The hard part of this site is its mixture. Several arginines crowd a surface that also exposes greasy aromatic and aliphatic side chains, and the edge of a strand offers its backbone. A binder needs negative charge for the first, hydrophobic bulk for the second and a well-placed backbone for the third, all on one small scaffold.

The target is a histidine phosphatase family protein from Halobacteria archaeon AArc-m2/3/4, and the sequence used here may be one domain of it. Enzymes of this family use a catalytic histidine to move or remove phosphate groups. The binder is a 66-residue minibinder.

Target sequence: MSTVVVVRHGETAWTRDGRVQGWAPVPLTERGRTQARRTGDYLATAFEIDRLVSSDLLRCFETASLVGERLDPAVRFRTDPAWRERDFGLYQGLADRTIDEVLRPRLESDASGPNPAPESGPGPLIENARGESWVDVHRRVLEAWASLVDSLEGETVAIVTHTGPITNLLAEIEGLDPADPAAVPCDVGSVHVVDVDTDAGPRVVRQNVLEHLRR

Starting binder: MKELTFKEGFIDYMKKKATPEQYERMAPIISKIDSSEDLFFIIDQFFKYRMDPEEFIEFIRKKYGQ

Co-folded model of the target and the binder:
């Protein structure tokens, strides 16, 4: 039996303000740093973490460093761009409520292309105008997941990542619709727990854990 | 994928943020830090003060020297 603990990064100014982040290098707020510290304390108490994997985007690496500080110094660490949020291209920085249909994870066969140009023009901090489709995200996240699972030998791994990867992964494991927020809730600073049995495969045992963030 | 210590992982992360010349200056200094407490202190300072790579190199040079 192995365990994978999946963590959504702490608050940024754009999560607070409801803006699409994608690959934009938005740092944590001070509240986000506090959330990351509390998450680290929770993980150190509740689990024996052997490996820490993080998206290489700024908000995740900052979260992972605050988490890692609270773990055993022997914990092995790496970043992996496969755990990045969706590259939203020209939508980055726009208010998320105005582009809800683009934000919904859709794995339909014809969703392989990049985002269309937004009607209101590009948001700030655009690195790549083309972006990714949800099929692109699903493919890279599930490939990274499969590789991780193949490497597990009774270990506990923590992954620091984003809403997109979390909801797509958990929905795949449980056979749910990733576009349904009631089925796959994923709040800032949340912790999700997946047990991986060699014979039975992965199973989500806890989802959207937030108790560690109360104070 | 290669298994890393947290120190090695941070060095790899900085390789992506810095120019090759900056990386060559910072990596040996970080590699010599043996204390987990000292490692996480410099990482915290890097993020807390929003340091660019050059500021970070100067900070760790002053604290840990050549």
């Amino acid at each position: 039996m192995s365990t994978v603990v999946v963590v959504r990064h702490g608050e940024t100014a754009w999560t607070r303000d409801g803006r699409v982040q994608g690959w934009a290098p938005v740092p944590l707020t001070e509240r986000g740093r506090t959330q990351a510290r509390r998450t680290g304390d929770y993980l150190a108490t509740a689990f024996e973490i052997d490996r820490l994997v993080s998206s290489d985007l700024l908000r995740c690496f900052e979260t992972a460093s605050l988490v890692g500080e609270r773990l055993d110094p022997a914990v092995r660490f790496r970043t992996d761009p496969a755990w990045r949020e969706r590259d939203f291209g020209l939508y980055q920085g726009l208010a998320d409520r105005t582009i809800d249909e683009v934000l919904r994870p859709r794995l339909e066969s014809d969703a392989s292309g990049p985002n269309p140009a937004p009607e209101s023009g590009p948001g700030p901090l655009i690195e790549n105008a083309r972006g990714e489709s949800w099929v692109d995200v699903h493919r890279r996240v599930l490939e990274a997941w499969a590789s991780l699972v193949d490497s597990l030998e009774g270990e506990t791994v923590a992954i620091v990542t984003h809403t997109g990867p979390i909801t797509n992964l958990l929905a795949e494991i449980e056979g749910l619709d990733p576009a349904d927020p009631a089925a796959v809730p994923c709040d800032v600073g949340s912790v999700h727990v997946v047990d991986v049995d060699t014979d039975a495969g992965p199973r989500v045992v806890r989802q959207n854990v937030l108790e560690h963030l109360r104070r | 994928m290669k298994e890393l210590t947290f120190k090695e992982g941070f060095i790899d992360y900085m390789k992506k943020k810095a120019t090759p010349e900056q990386y060559e200056r910072m990596a040996p200094i970080i590699s010599k830090i043996d204390s987990s407490e000292d490692l996480f202190f410099i990482i915290d300072q890097f993020f807390k003060y929003r340091m660019d790579p050059e500021e970070f190199i100067e900070f760790i040079r002053k604290k840990y020297g050549q």

Every structure and every effect on binding described here is computed from models, not measured at the bench.

In the starting model, the binder's N-terminal loop runs beside the target's strand residues: Glu3 forms a salt bridge with target Arg76, and the backbones of Leu4 and target Phe77 hydrogen-bond. Helix 1 brings Phe6, Phe10 and Tyr13 to hydrophobic ground. Helix 3 adds Phe40, Phe47 and Asp44, the last paired with target Arg33. Each variant below changes the working design, which is the best predicted binder so far.

### L4I and F47N

This variant swaps Leu4 in the N-terminal loop for Ile and Phe47 on helix 3 for Asn. Its predicted affinity for the target is far lower than the working design's, so neither swap is kept. Phe47 sits against target Leu58, Phe61 and Glu62, while Leu4 contributes a backbone hydrogen bond to Phe77. With both changed, the model finds no dependable placement. Small, polar Asn is probably a poor substitute for an aromatic ring here, but the pair can't be separated.

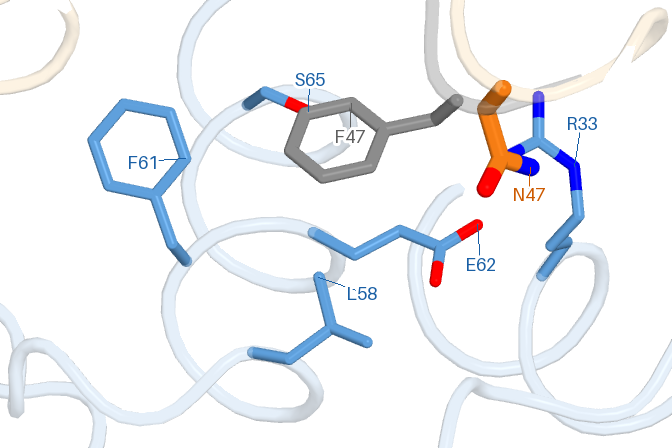
F47N on the earlier design's pose, with the old side chain gray, the new one orange and target residues Leu58, Phe61 and Glu62 among those in blue. Dashes in these pictures mark polar contacts in a single prediction; some don't hold up in repeat predictions, and the text doesn't count them.

### S36E

Here Ser36 on helix 3 becomes Glu. Of the two, the better predicted binder of the target is the variant, and S36E joins the working design. Ser36 has no steady contact with the target, whereas Glu36 rests against target Pro73. The likely reason is reach: Glu is longer than Ser.

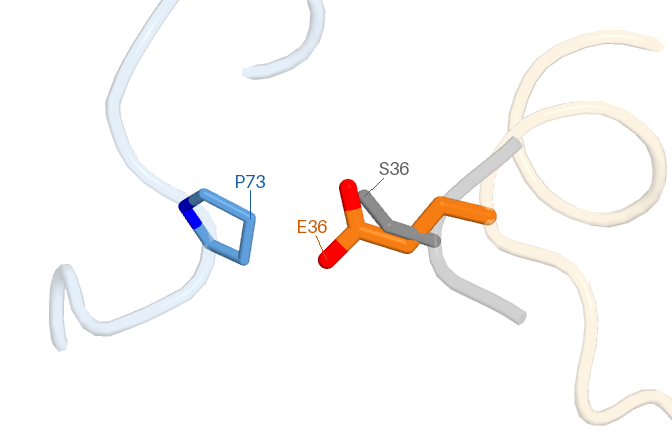
S36E beside target Pro73.

### F6M and D52S

Phe6 on helix 1 becomes Met, and Asp52 in a loop becomes Ser. This binder is predicted to bind far more weakly than the working design, which stays as it is. Phe6 lies against target Ala64, Ser65, Gly68 and Phe77; Asp52 touches nothing steadily. The variant has no reliable modelled pose, so there are no new contacts to compare, and the two swaps can't be told apart.

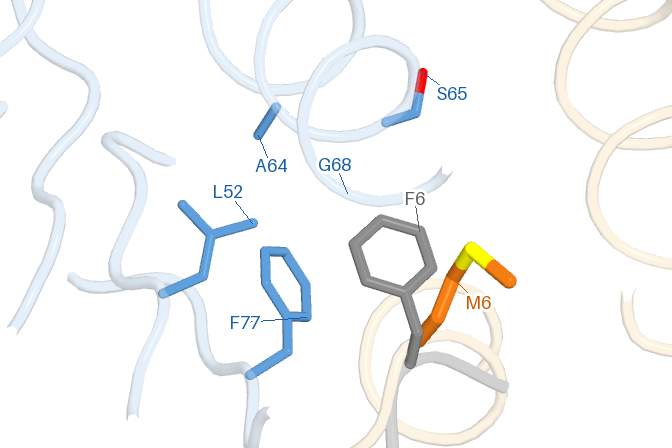
F6M on the earlier design's pose, near target Ala64, Ser65, Gly68 and Phe77.

### F6M

Now the same helix 1 swap is made alone. Once F6M is in the sequence, affinity is predicted to be far lower, and Phe6 stays. D52S is therefore not needed for a large predicted loss. Met is hydrophobic too, but flexible and without a ring, which may make it harder to settle against target Phe77 and its neighbors. Again the model gives no trustworthy pose.

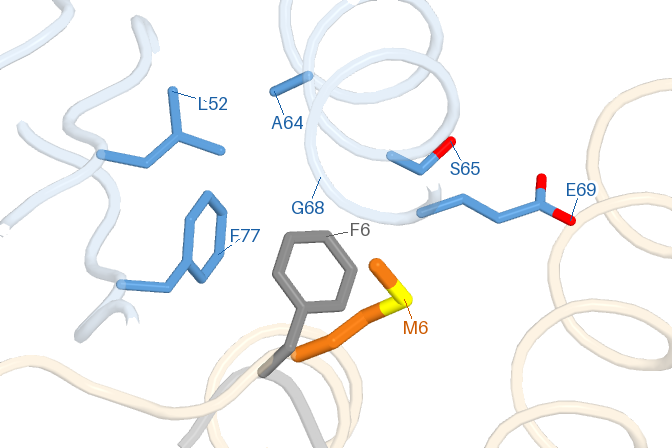
F6M alone on the earlier design's pose, with target Ser65, Gly68 and Phe77 among the residues shown.

### F6M, E21D and I30V

F6M returns with two conservative swaps on helix 2, Glu21 to Asp and Ile30 to Val. In the presence of all three, binding to the target is predicted to be enhanced, and all three are carried forward. Met6 now has a modelled place against target Gly68 and Phe77, a smaller set of contacts than Phe6 had. Positions 21 and 30 touch nothing steadily before or after. The contacts don't explain the gain, which belongs to the trio rather than to any one swap.

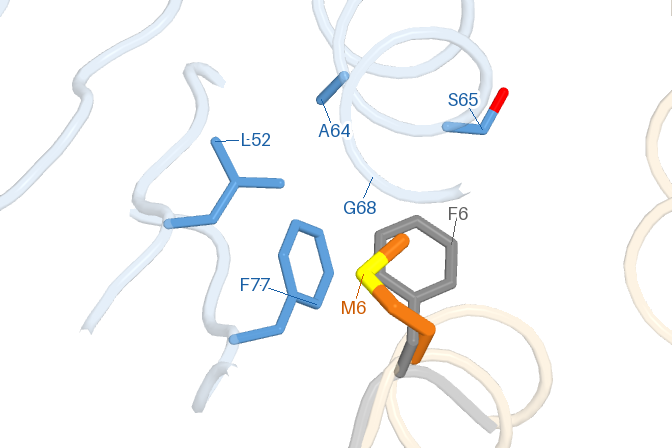
F6M in the triple variant, near target Gly68 and Phe77.

### L4G

Leu4, in the N-terminal loop, becomes Gly. The variant's predicted affinity for the target is far lower than the working design's, so Leu4 remains. Its contact with target Phe77 runs backbone to backbone, and Gly has a backbone to offer as well. Gly is also more flexible, which could unsettle the loop, though with no dependable pose that is only a possibility.

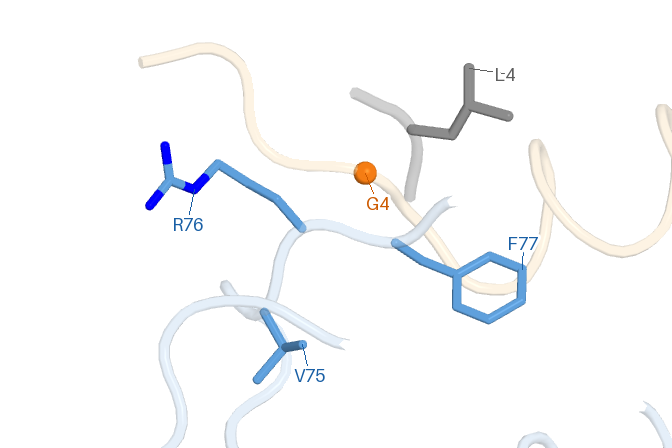
L4G on the earlier design's pose, beside target Val75, Arg76 and Phe77.

### I43L

Ile43 on helix 3 becomes Leu, an isomer with the same atoms branched differently. Of the two, the better predicted binder is the working design, by a large margin, and Ile43 stays. Both side chains only graze target Ser65. Elsewhere, binder Glu3 loses its salt bridge with target Arg51. That lost charge pairing may contribute, but the contacts don't show how a change at position 43 would cause it.

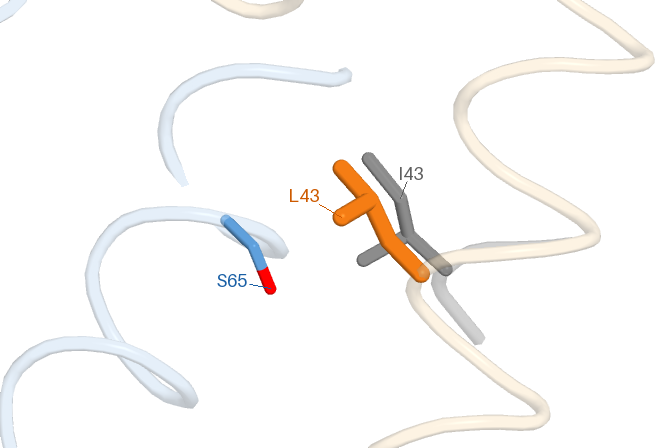
I43L near target Ser65.

### A18M and D52S

Two loop residues change: Ala18 to Met and Asp52 to Ser. This binder is predicted to bind more strongly than the working design, and both swaps are kept. Neither position has a steady target contact before or after, so the interface offers no explanation. Any benefit may be indirect, and it can't be assigned to one swap.

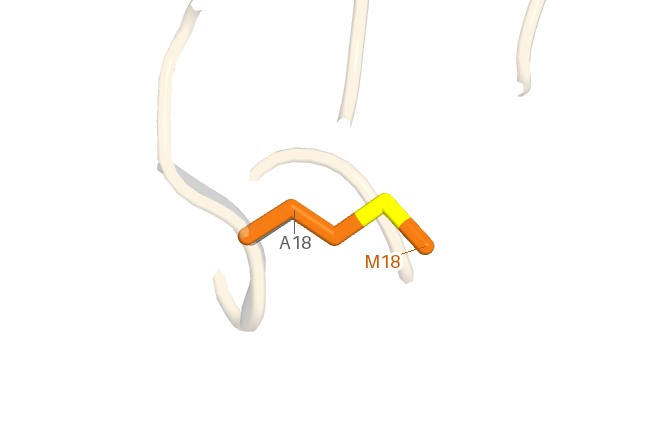
A18M, at a position with no target residue close enough to draw.

### E36S, D44S and R50H

Glu36 and Asp44 on helix 3 both become Ser, and Arg50 in the following loop becomes His. Once these three are in the sequence, affinity is predicted to be far lower; none is kept. Asp44 forms salt bridges with target Arg33 and Arg37, Arg50 lies against Pro27, and Glu36 makes only slight contact with Pro73. Neutral Ser can't replace Asp's charge, a plausible contributor to the loss, but the three changes arrive together and no reliable pose follows.

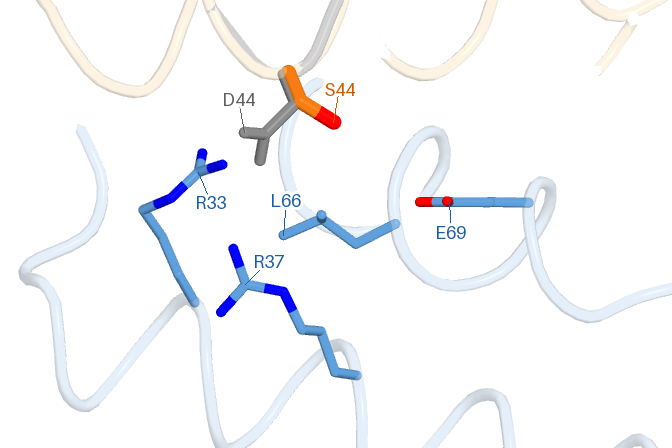
D44S on the earlier design's pose, near target Arg33 and Arg37.

### T5D, F10M and F47Y

Thr5 in the N-terminal loop becomes Asp, Phe10 on helix 1 becomes Met, and Phe47 on helix 3 becomes Tyr. In the presence of these swaps, binding to the target is predicted to be greatly diminished, and the working design is unchanged. Thr5 lightly meets target Arg76 and Phe77, Phe10 sits on Phe61, and Phe47 covers Leu58, Phe61 and Glu62. Losing the ring at position 10 may weaken the hold on Phe61, but the model isolates no culprit and gives no firm pose.

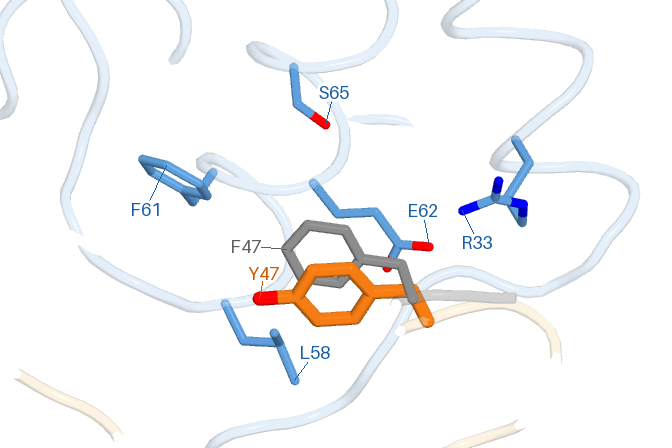
F47Y on the earlier design's pose, with target Leu58, Phe61 and Glu62 among the residues shown.

### E8R

Glu8 on helix 1 becomes Arg, reversing its charge. The variant's predicted affinity for the target is far lower than the working design's, and Glu8 stays. Neither side chain has a steady target contact, yet the binder's pose shifts. Adding positive charge to a binder facing an arginine-rich site may be unfavorable, though no direct contact confirms it.

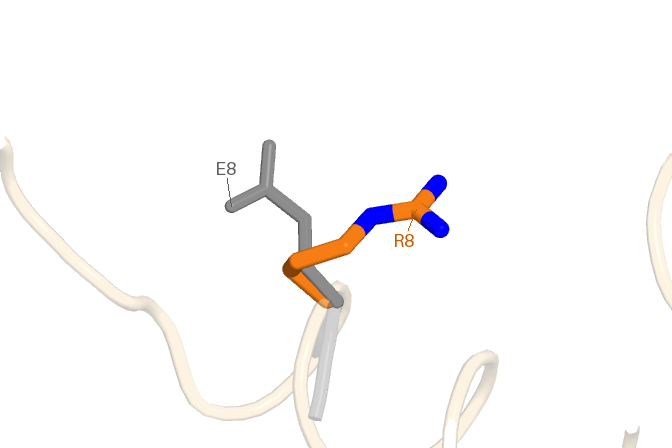
E8R with the old binder laid onto the new pose and no target residue close enough to draw.

### E3D, F10M and F47L

Glu3 in the N-terminal loop becomes Asp, Phe10 becomes Met, and Phe47 becomes Leu. Of the two, the better predicted binder is again the working design, by a wide margin. Glu3 forms a salt bridge with target Arg51 and lies along Arg76, which its backbone also hydrogen-bonds. Asp keeps the charge but is shorter, so it may reach these arginines less well. Both aromatic swaps could matter too, and the pose is uncertain.

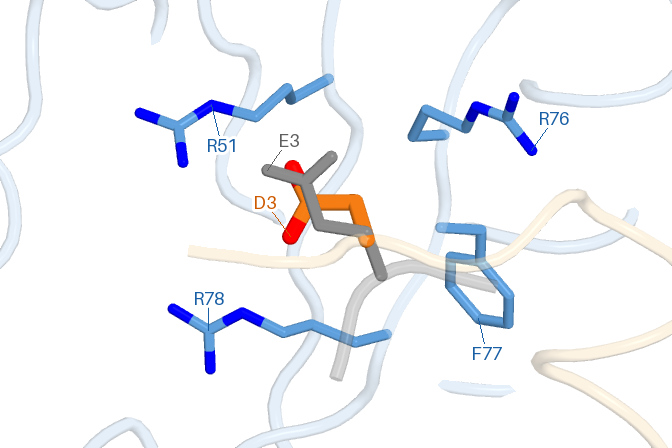
E3D among target Arg51, Arg76, Phe77 and Arg78.

### E8R, Y13E and F40L

On helix 1, Glu8 becomes Arg and Tyr13 becomes Glu; on helix 3, Phe40 becomes Leu. This binder is predicted to bind far more weakly than the working design, so all three are dropped. Tyr13 rests on target Phe61, and Phe40 on Gly68 and Glu69. A charged Glu is a poor match for Phe61's ring, but E8R alone already carries a large predicted loss, so the other two can't be judged separately.

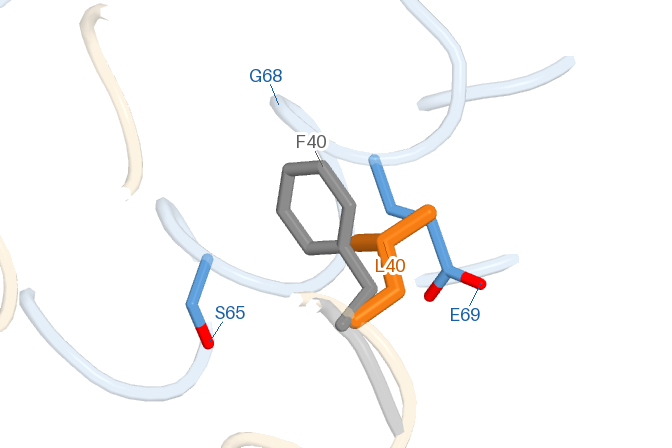
F40L on the earlier design's pose, near target Ser65, Gly68 and Glu69.

### D44F

Asp44 on helix 3 becomes Phe. Once D44F is in the sequence, affinity is predicted to be far lower, and Asp44 is retained. Asp44 pairs with target Arg33 and Arg37; Phe has no negative charge with which to form those salt bridges. That is the likeliest reason, although the variant has no settled pose to confirm it.

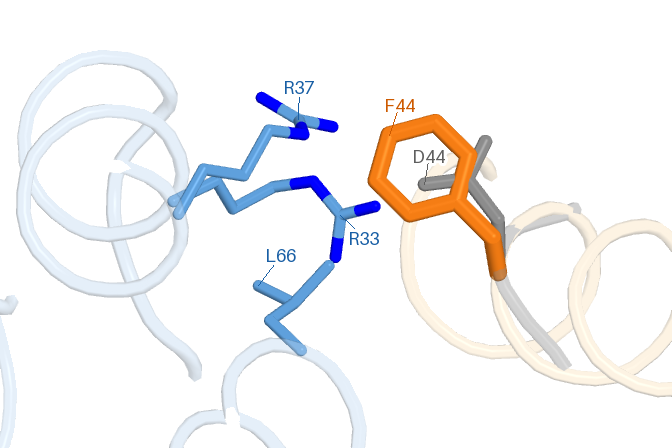
D44F on the earlier design's pose, near target Arg33, Arg37 and Leu66.

### F47L

Phe47 on helix 3 becomes Leu, this time alone. In the presence of F47L, binding to the target is predicted to be diminished, plainly though not drastically, and Phe47 stays. Phe47 touches target Leu58, Phe61 and Glu62, while Leu47 keeps only Glu62. Leu is smaller and lacks the ring, which probably explains the lost hydrophobic contact.

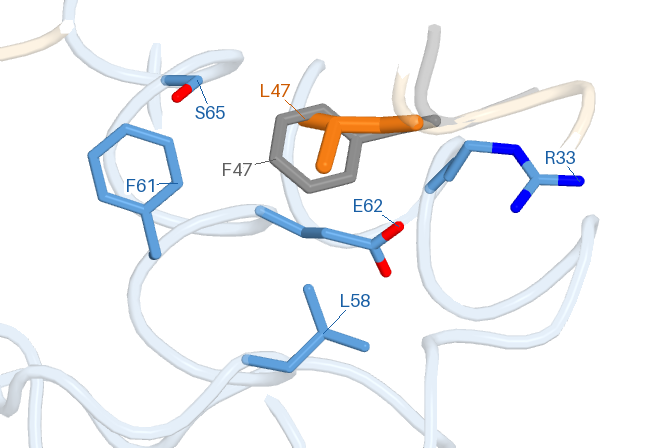
F47L near target Leu58, Phe61 and Glu62.

### L4G, on the current working design

Leu4 becomes Gly once more, now with A18M and D52S in the background. The variant's predicted affinity for the target is higher than the working design's, and L4G is adopted. The backbone hydrogen bond with target Phe77 survives, as it can without a side chain. Binder Glu3 also gains a salt bridge with Arg76 and contact with Arg78. Those extra contacts may help, but they don't explain why the same swap fares so differently in the earlier background.

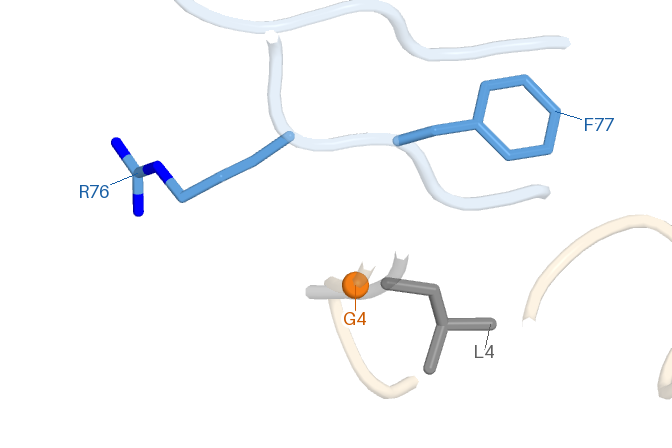
L4G beside target Arg76 and Phe77.

### The final design, and what this target wants

The last variant is the best overall, with a large predicted improvement over the start and a confidently modelled interface. It carries L4G, F6M, A18M, E21D, I30V, S36E and D52S.

Final binder: MKEGTMKEGFIDYMKKKMTPDQYERMAPIVSKIDSEEDLFFIIDQFFKYRMSPEEFIEFIRKKYGQ

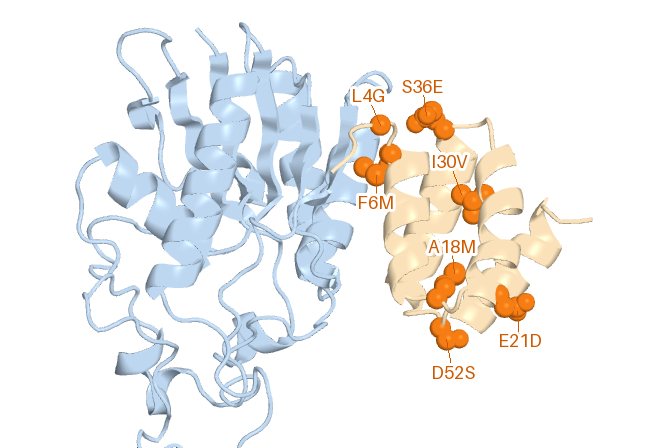
The whole final complex, with the target pale blue, the binder pale orange and the side chains that differ from the start as orange spheres.

The predictions favor negative charge facing the arginines. Asp44 pairs with target Arg33 and Arg37, and losing its charge to Phe alone is costly. Glu3 bridges Arg51 and Arg76; its shorter relative Asp is tried only in company, so the need for Glu's length is unproven. Avoid adding positive charge at position 8, even though it lies outside the contacts.

They also favor an aromatic side chain at position 47, over target Leu58 and Phe61. Leu alone is worse there, while Asn and Tyr are tested only alongside other swaps. Phe10 and Tyr13 on Phe61, and Phe40 on Gly68 and Glu69, look worth keeping, but no variant isolates them.

At position 4 the backbone bond to target Phe77 is the constant feature, and Gly is favored only in the later background. Position 6 accepts Met only alongside E21D and I30V. Both are reminders to retest a swap when its surroundings change, and to treat even quiet positions, such as Ile43, with care.